# Mutating an antibody Fv against a bacterial DUF3052 family protein

The target, a bacterial DUF3052 family protein: METSKSAVRGPQKRRWLSEQKLGTTERSRVAAKYAPDDYAQLLKPVPPSVVFEKKVSQRTDIVHVFSDKKSSLKAELVALRKSIKSDAVVWVSWPKKASKVQTDIIEDTVRELALPLGFVDVKVCAVSEVWSGLKLVVRKELR

The starting antibody Fv: VH: QVQLQESGPGLVKPSETLSLTCSISGVIKNILYLSWIRQSPGKGLEWIGYINTGGNTQYNPSLKSRLTISVDTSKNQFSLKITSVTAADTAVYYCASKSLIRMENRAYWGQGTPVTVSS VL: EIVLTQSPATLSVSPGGRASLSCRASQSIGDALSWYQQKPGQAPRLVIYGVDNLITDISPRFSGSRSGTDFNLTISRMQSGDFAVYFCQQAGNNTFTFGQGTKLEIK

Modelled complex:
């Protein structure tokens, strides 16, 4: 089993981290929750200005939550709505169908859970061969 | 936990090539950057260059024309070459990594290896 | 290129006292600043990353702060093991520039 290869040439949608301007913002504090062991390998070249933190706080700019269970994701999104600053970005990742990983989450599941909490979805992309990602922000009215 | 160790000749003649190797042990897949840094007598720390998770290198502009940093993933090693050395290249050389252990930025440094450039 | 200027070059503090070390960036680096401690004959050791995130085994007597491009490391209740040279390091661009260091010594 040789899996040392990074995601070499994904579709243009795999540029979500660079398109989020992690390398161009001087204040990009990132917290990842339940991230896979190879999370660093999933990232496009990470700009030096990104600060990775263990815990979510009011200073966190980007939270990236990984989940394969709807109930766990719901609990996480509820908790995040209470703990994040109003202009933070929340990325949610779930297993792609093609990965064959068993999950009760699909793209519309994330919307079903997030929209009632005051989030809006901004874009979807592939994060890797295994993971899809959906970008969420807090509705402007609630900021 | 990541551990790093520098190896290479401690004495290099002027105009020759300085060549160092850094051996990496531990959890390599959480490493964001692999760097070379040097510290000359009486001076602070000077970064030399790095290689990031995308395979891209970045070199200190003052040294760039003489530098090569490379990685041998099969051996968990990365290397530094500086060509055409002079006495100004005399320093203690460190390899270092920045990694995401439990989603915290961590910096691991080797013990350092002194290199003297002298006839 | 981003230049980090540390001041003072040398700071004398009595044991039990409080030290404040300054690092100024020549341009904006956000929160991408770390502090390292180096004792004679040793490699640098990371103390704080991201301005104010204390490394797990480092005493909470160490703290960091930022105001714009000015950064500070504060050490309260100085102990013998805290006297060392301290370096700031930035990661605000594609380089890892260091400041020139502040030597923290016994008054």
């Amino acid at each position: 089993m040789e899996t040392s290869k990074s995601a070499v040439r994904g579709p243009q949608k795999r540029r979500w981290l660079s398109e989020q301007k992690l390398g161009t913002t001087e204040r990009s504090r990132v917290a990842a929750k339940y991230a896979p062991d190879d999370y660093a390998q999933l990232l496009k070249p990470v700009p030096p200005s990104v600060v990775f933190e263990k815990k979510v706080s009011q200073r966190t700019d980007i939270v990236h939550v990984f989940s394969d269970k709807k109930s766990s994701l719901k609990a996480e999104l509820v908790a995040l709505r209470k703990s994040i600053k109003s202009d933070a970005v929340v990325w949610v990742s779930w297993p792609k169908k093609a990965s064959k990983v068993q999950t009760d989450i699909i793209e519309d599941t994330v919307r079903e859970l997030a929209l009632p909490l005051g989030f809006v979805d901004v874009k979807v992309c592939a994060v890797s061969e295994v993971w899809s990602g959906l970008k969420l922000v807090v509705r402007k009215e609630l900021r | 936990q990541v551990q790093l160790q520098e190896s290479g000749p401690g004495l290099v003649k002027p105009s020759e090539t300085l060549s160092l190797t850094c051996s990496i042990s531990g959890v390599i897949k959480n490493i964001l950057y692999l760097s070379w840094i040097r510290q000359s007598p009486g001076k602070g720390l000077e970064w030399i260059g790095y290689i990031n998770t995308g395979g891209n290198t970045q070199y200190n502009p003052s040294l760039k024309s003489r530098l090569t940093i490379s990685v041998d993933t099969s051996k968990n090693q990365f290397s530094l070459k500086i060509t055409s050395v002079t006495a100004a290249d005399t320093a203690v050389y460190y390899c270092a990594s920045k990694s995401l252990i439990r989603m915290e930025n961590r910096a691991y440094w080797g013990q350092g290896t002194p290199v003297t450039v002298s006839s | 290129e981003i230049v980090l200027t540390q001041s003072p070059a040398t700071l004398s503090v009595s044991p039990g006292g409080r030290a404040s070390l300054s690092c100024r960036a020549s341009q904006s680096i956000g929160d991408a600043l770390s502090w390292y401690q180096q004792k004679p004959g040793q490699a640098p050791r990371l103390v704080i990353y991201g301005v104010d995130n204390l490394i797990t085994d480092i005493s909470p007597r160490f703290s960091g702060s930022r105001s714009g491009t000015d950064f500070n490391l504060t050490i309260s209740r100085m102990q013998s093991g805290d006297f060392a040279v301290y370096f700031c390091q930035q990661a605000g661009n594609n380089t890892f520039t260091f400041g020139q260091g502040t030597k923290l010594e016994i008054k």

Every structure and outcome here is a computed prediction, with no binding measurements behind it.

## H:Ile28→Leu, L:Asp31→Asn and L:Thr95→Gly

What happens when H:Ile28→Leu, L:Asp31→Asn and L:Thr95→Gly are combined? The variant comes out far behind the starting design in the prediction, so the start remains the reference, the best design so far. (H: and L: mark the heavy and light chains, each numbered sequentially; target residues have no prefix.)

In the reference, L:Asp31 forms a salt bridge with Arg29, while H:Ile28 and L:Thr95 only graze Gln41 and Pro48. The variant cannot be placed reliably on the target. Losing the negative charge beside Arg29 is a plausible cause, but the three effects cannot be separated.

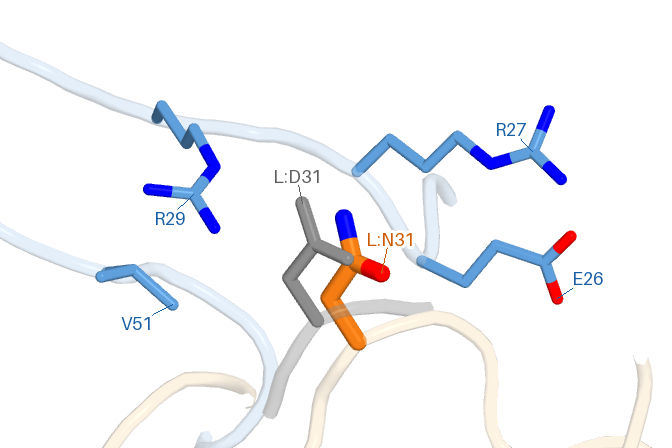
L:Asp31→Asn overlaid on the reference pose near Arg27 and Arg29, with the old side chain gray, the new one orange and target residues blue. Here and below, any dashes link polar atoms that lie close in one sampled model; a bond that most other predictions lack is treated as absent in the text.

## H:Met103→Arg

Can CDR-H3 take H:Met103→Arg? The prediction puts this variant far behind, without a dependable pose. The methionine rests against Ala32 and Tyr39 while its backbone hydrogen-bonds to those of Glu53 and Lys54. Arginine is also long and flexible, but its charged tip probably suits this nonpolar contact poorly.

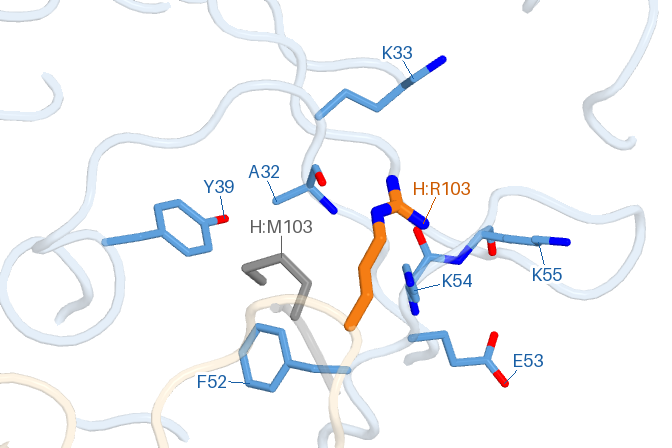
H:Met103→Arg on the reference pose, among Ala32, Tyr39, Phe52 and Lys54.

## H:Asn30→Trp

How does H:Asn30→Trp fare? It lands far behind in the prediction. The small, polar asparagine only brushes Asp37 and Ala40, and with tryptophan no convincing complex emerges. Light contact need not mean spare room, and the indole ring may not fit.

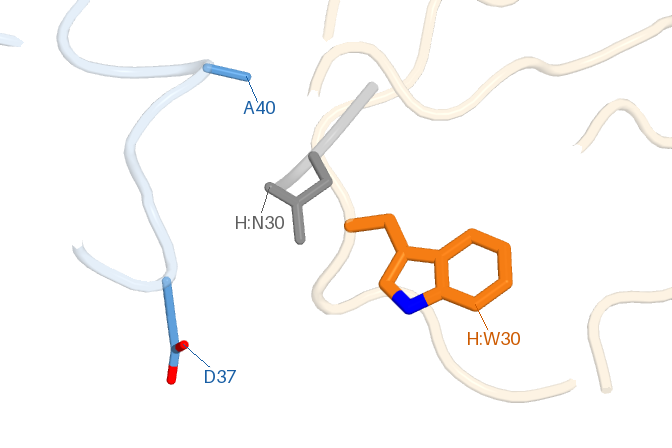
H:Asn30→Trp on the reference pose, beside Asp37 and Ala40.

## H:Lys29→Leu

What about H:Lys29→Leu next door? This variant comes out far behind, its predicted placement uncertain. The lysine hydrogen-bonds to Gln41 through its backbone, which leucine could also do, so that contact does not explain the result. The positive charge may matter, since Asp37 and Asp38 lie nearby.

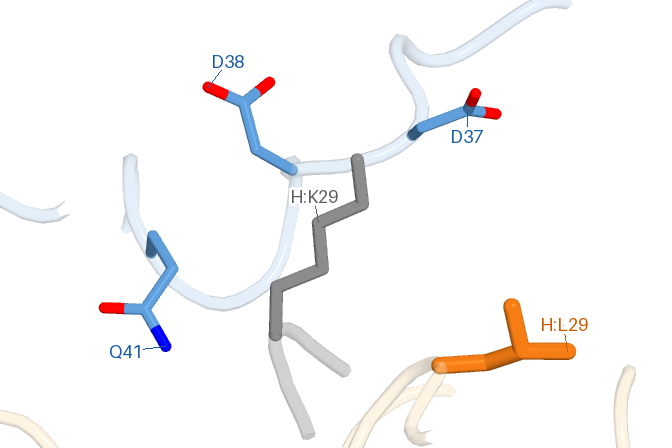
H:Lys29→Leu on the reference pose, near Asp37, Asp38 and Gln41.

## H:Leu32→Phe

Does H:Leu32→Phe suit CDR-H1? In the prediction it falls far behind. Leucine nestles against Phe52, whereas the variant has no trustworthy pose. Both side chains are hydrophobic, which suggests that the trouble is the ring's size or shape.

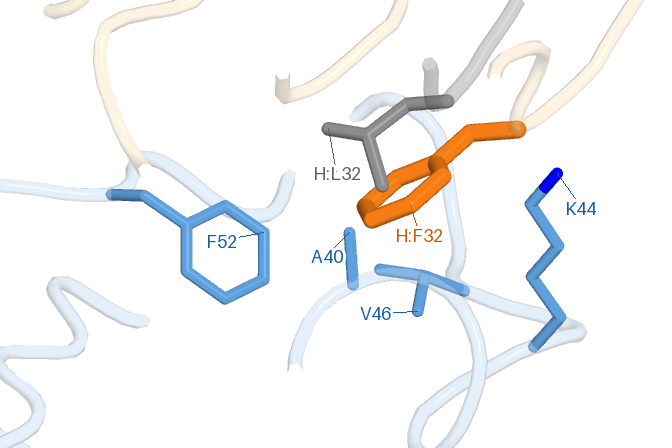
H:Leu32→Phe with Ala40, Lys44, Val46 and Phe52.

## H:Asn52→Leu, H:Thr53→Val and L:Gly50→Asn

Where do H:Asn52→Leu, H:Thr53→Val and L:Gly50→Asn leave the design? It ends up far behind in the prediction, with no settled position on the target. Beforehand, H:Asn52 skims Pro45, H:Thr53 skims Ala40 and Lys44, and the L:Gly50 backbone hydrogen-bonds to Arg29. Removing polar groups from CDR-H2 could be responsible, as could crowding Arg29 with a new side chain.

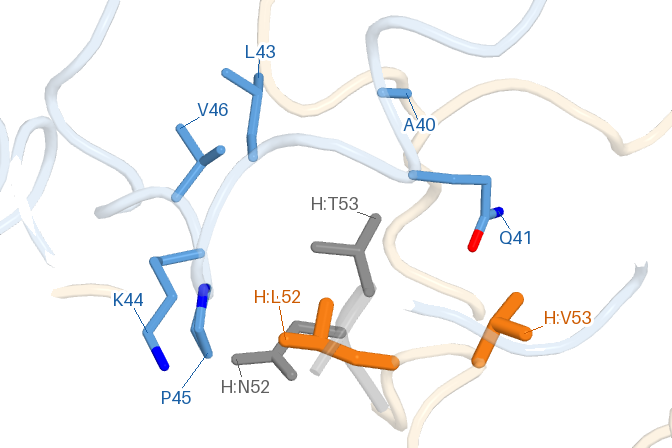
H:Asn52→Leu and H:Thr53→Val on the reference pose, near Ala40, Lys44 and Pro45.

## L:Tyr49→Arg

What does the framework mutation L:Tyr49→Arg do? It sends the design far behind in the prediction and leaves the pose in doubt. Tyrosine lies against Val51 on a target strand, and its ring probably covers that nonpolar side chain better than a charged arginine can.

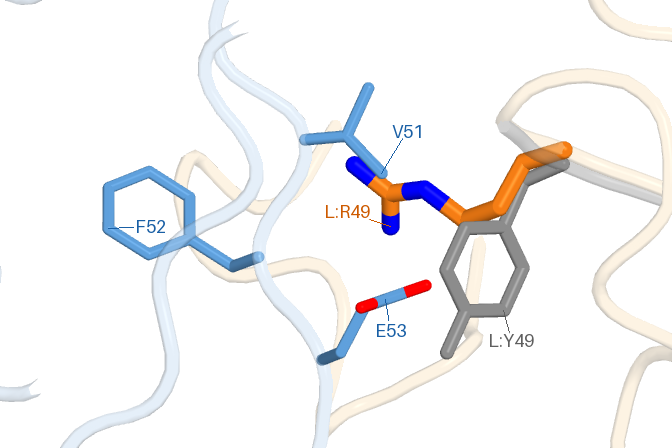
L:Tyr49→Arg on the reference pose, alongside Val51, Phe52 and Glu53.

## L:Thr95→Asp

How does CDR-L3 respond to L:Thr95→Asp? The variant comes out far behind, again lacking a reliable predicted pose. Threonine hardly reaches Pro48, so direct contacts offer little explanation. The new charge might disturb the loop, whose L:Asn94 and L:Phe96 both lean on that proline.

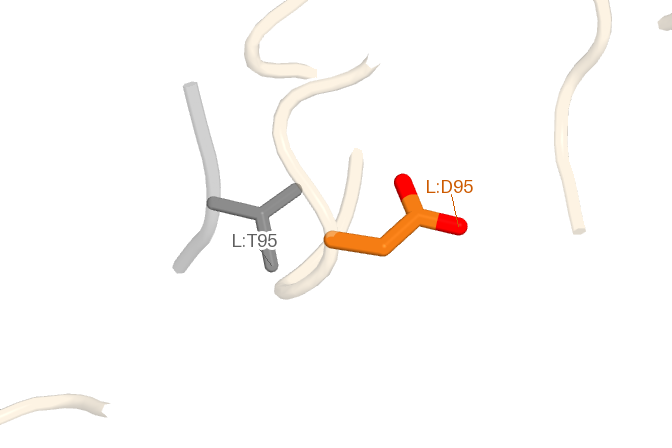
L:Thr95→Asp on the reference pose, with no target residue close enough to draw.

## H:Ile28→Thr, H:Leu32→Phe and L:Ala91→Met

What comes of combining H:Ile28→Thr, H:Leu32→Phe and L:Ala91→Met? The prediction places the trio far behind the reference, which is still the starting design.

The antibody adopts a different pose. H:Phe32 meets Val101 and Val130 instead of Phe52, and H:Thr28 loses the faint contact with Gln41. L:Met91 sits against Asp37, whereas alanine touched Pro48 and shared a backbone hydrogen bond with Ser49. The two larger side chains may not fit the original arrangement.

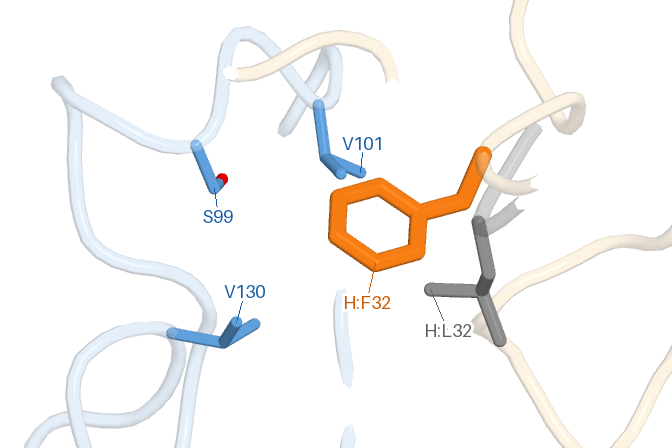
H:Leu32→Phe near Ser99, Val101 and Val130, with the reference antibody laid onto the variant's pose.

## H:Gly54→Ala, L:Ile29→Gly and L:Gly92→Ser

How do H:Gly54→Ala, L:Ile29→Gly and L:Gly92→Ser do together? They come out ahead in the prediction, and all three carry forward in the new reference.

Neither of the first two positions touches the target steadily, before or after. L:Ser92 grazes Pro48 as well as Ser49, which glycine already reached. Elsewhere, H:Tyr50 settles against Pro48 and H:Glu104 gains a salt bridge with Lys54. In exchange, the hydrogen bonds from H:Tyr33 to Val46 and L:Ala91 to Ser49 disappear, as does the packing of L:Asn94 against Pro48. The benefit seems indirect, perhaps through loop shape, and no single mutation can claim it.

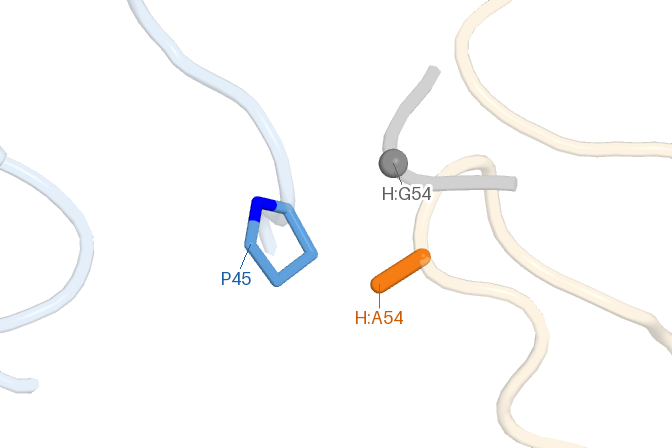
H:Gly54→Ala beside Pro45.

## L:Gly50→Tyr

Is there room for L:Gly50→Tyr? This variant drops far behind the new reference in the prediction. Tyrosine contacts Ser28, Arg29 and Val51, but glycine's backbone hydrogen bond to Arg29 is gone and the pose shifts. L:Asp31 no longer rests on Arg29, nor L:Ala91 on Pro48, and L:Asn53 loses its hydrogen bond to Glu53. The ring appears to act as a wedge, making its own contacts at the expense of others.

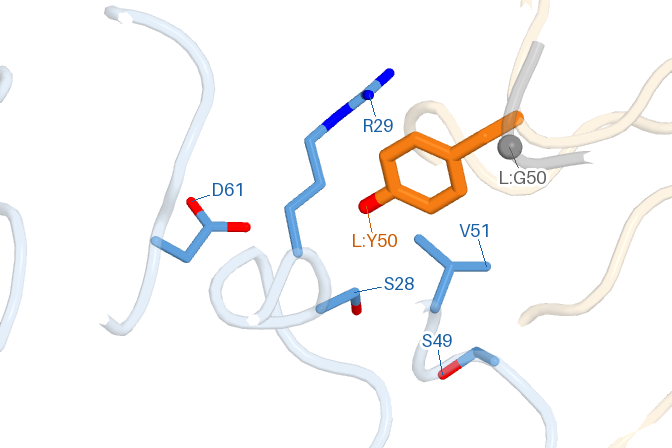
L:Gly50→Tyr among Ser28, Arg29, Ser49 and Val51.

## H:Lys29→Ile, L:Gly29→Val and L:Ser92→Phe

What follows from H:Lys29→Ile, L:Gly29→Val and L:Ser92→Phe? The set comes out far behind, with no credible predicted pose. In the reference, H:Lys29 lies against Gln41, L:Gly29 has no lasting target contact, and L:Ser92 brushes Pro48 and Ser49. All three replacements are more hydrophobic, and any could contribute.

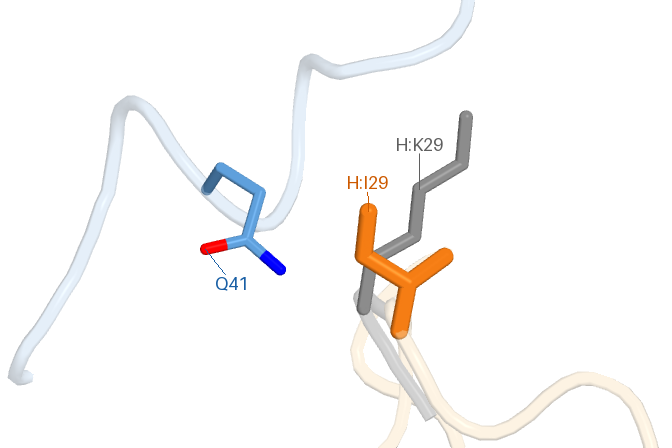
H:Lys29→Ile from the triple variant, overlaid on the reference pose beside Gln41.

## H:Lys29→Ile

And H:Lys29→Ile alone? It too finishes far behind in the prediction and cannot be placed with confidence, so the light-chain mutations are not needed for such a drop. Together with the leucine result, this suggests that the spot beside Gln41 prefers a flexible, charged side chain to a branched, greasy one.

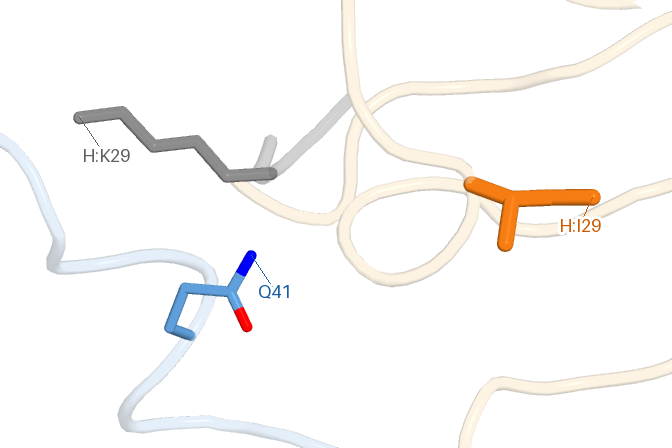
The single mutation H:Lys29→Ile on the reference pose, next to Gln41.

## H:Arg102→Asn

What does H:Arg102→Asn change? The prediction puts it ahead, and it becomes the reference. Both side chains only graze Lys54, but new contacts appear elsewhere: H:Ala54 meets Pro45, L:Tyr49 meets Phe52, and H:Asn105 hydrogen-bonds to the Val50 backbone. Removing a bulky positive group near Lys54 may ease repulsion and let the antibody settle closer.

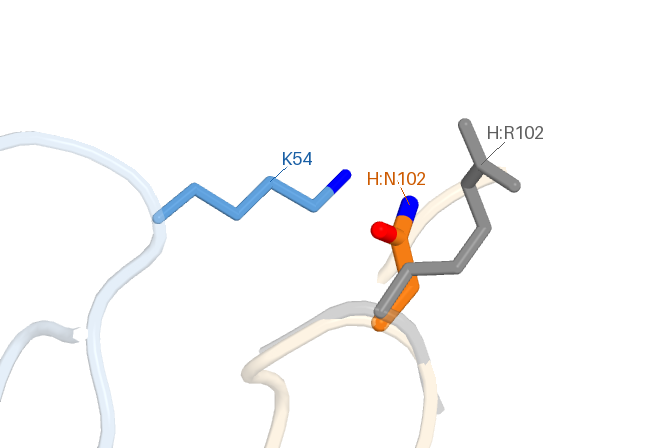
H:Arg102→Asn beside Lys54.

## H:Asn105→Leu

How does H:Asn105→Leu compare? It comes out about level in the prediction and is not kept. Leucine preserves the packing against Phe52 but cannot make asparagine's hydrogen bonds to the Val50 and Phe52 backbone. H:Asn52 and H:Ala54 also lose their packing with Pro45, and H:Leu100 with Ala40. These losses do not explain a tie, though burying a more hydrophobic side chain might offset them.

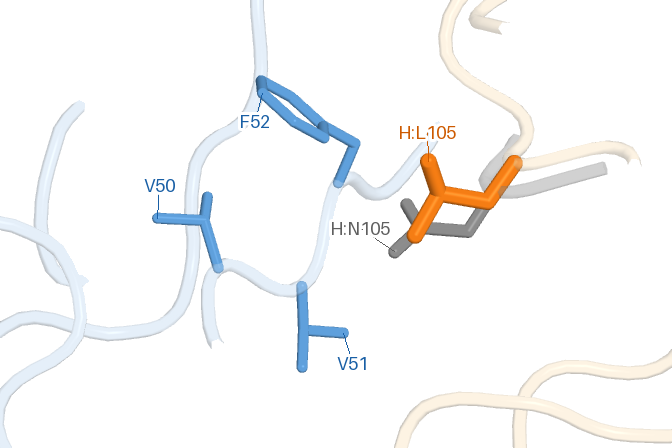
H:Asn105→Leu alongside Val50, Val51 and Phe52.

## L:Tyr49→Leu

Can leucine stand in for the ring in L:Tyr49→Leu? The variant comes out behind in the prediction, so tyrosine stays. Tyrosine covers Val51 and Phe52 and hydrogen-bonds to the Phe52 backbone, while leucine scarcely reaches Val51.

H:Asn30 gains a hydrogen bond to the Asp37 backbone and H:Leu100 trades Ala40 for Tyr39, but the bonds from H:Asn105 to Val50 and L:Thr56 to Lys54 are lost. Given the earlier arginine result, this position seems to need tyrosine's combination of a broad ring and a neutral polar tip.

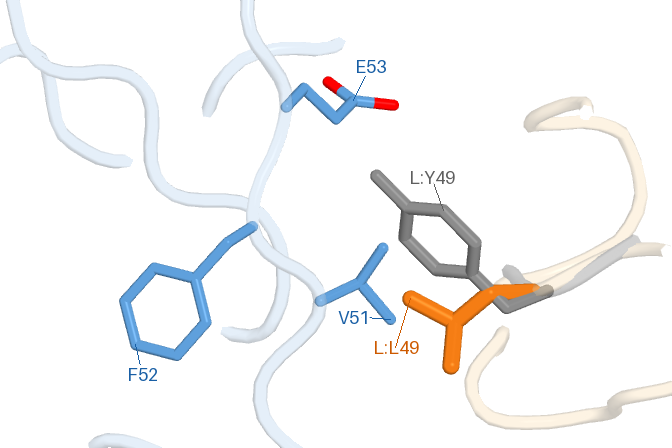
L:Tyr49→Leu with Val51, Phe52 and Glu53.

## The resulting design

The best design overall carries H:Gly54→Ala, H:Arg102→Asn, L:Ile29→Gly and L:Gly92→Ser. It comes out far ahead of the start in the prediction, with a confidently modelled interface.

Its sequence: VH: QVQLQESGPGLVKPSETLSLTCSISGVIKNILYLSWIRQSPGKGLEWIGYINTAGNTQYNPSLKSRLTISVDTSKNQFSLKITSVTAADTAVYYCASKSLINMENRAYWGQGTPVTVSS VL: EIVLTQSPATLSVSPGGRASLSCRASQSGGDALSWYQQKPGQAPRLVIYGVDNLITDISPRFSGSRSGTDFNLTISRMQSGDFAVYFCQQASNNTFTFGQGTKLEIK

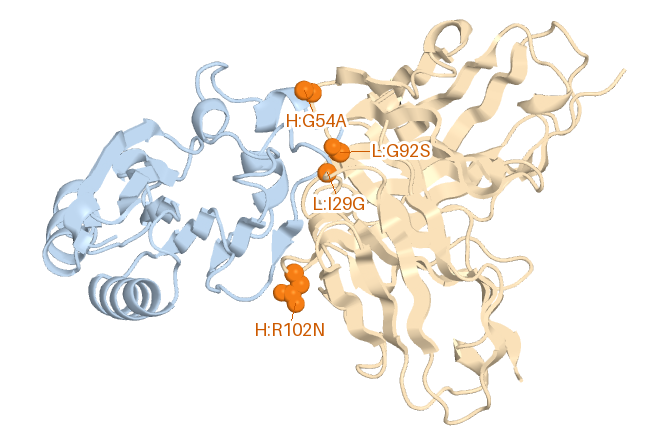
The whole final complex, with the target pale blue, the antibody pale orange and side chains that differ from the start as orange spheres.

## What this target wants from a binder

The predictions favor a snug hydrophobic center around Phe52. H:Leu32 and H:Leu100 cover it along with Ala40, H:Met103 extends to Ala31, Ala32 and Tyr39, and L:Tyr49 supplies a ring and a hydrogen bond. H:Asn105 also touches Phe52, and leucine serves about equally there. Nearby, Pro48 is cradled by the aromatic H:Tyr33, H:Tyr50 and L:Phe96 and the small L:Ala91.

Around this center, the favored design meets positive target residues with acidic ones: L:Asp31 pairs with Arg29, L:Asp52 with Arg59, and H:Glu104 with Lys54. Neutral H:Asn102 is preferred to arginine near Lys54, and L:Gly50 leaves room for its backbone to reach Arg29.

The predictions argue against extra bulk at H:Asn30, H:Leu32 or L:Gly50, arginine at H:Met103, arginine or leucine at L:Tyr49, branched hydrophobic residues at H:Lys29, and aspartate at L:Thr95. The predicted gains come from keeping the main contact residues and adjusting loop positions that hardly touch the target, although such positions can also be very sensitive.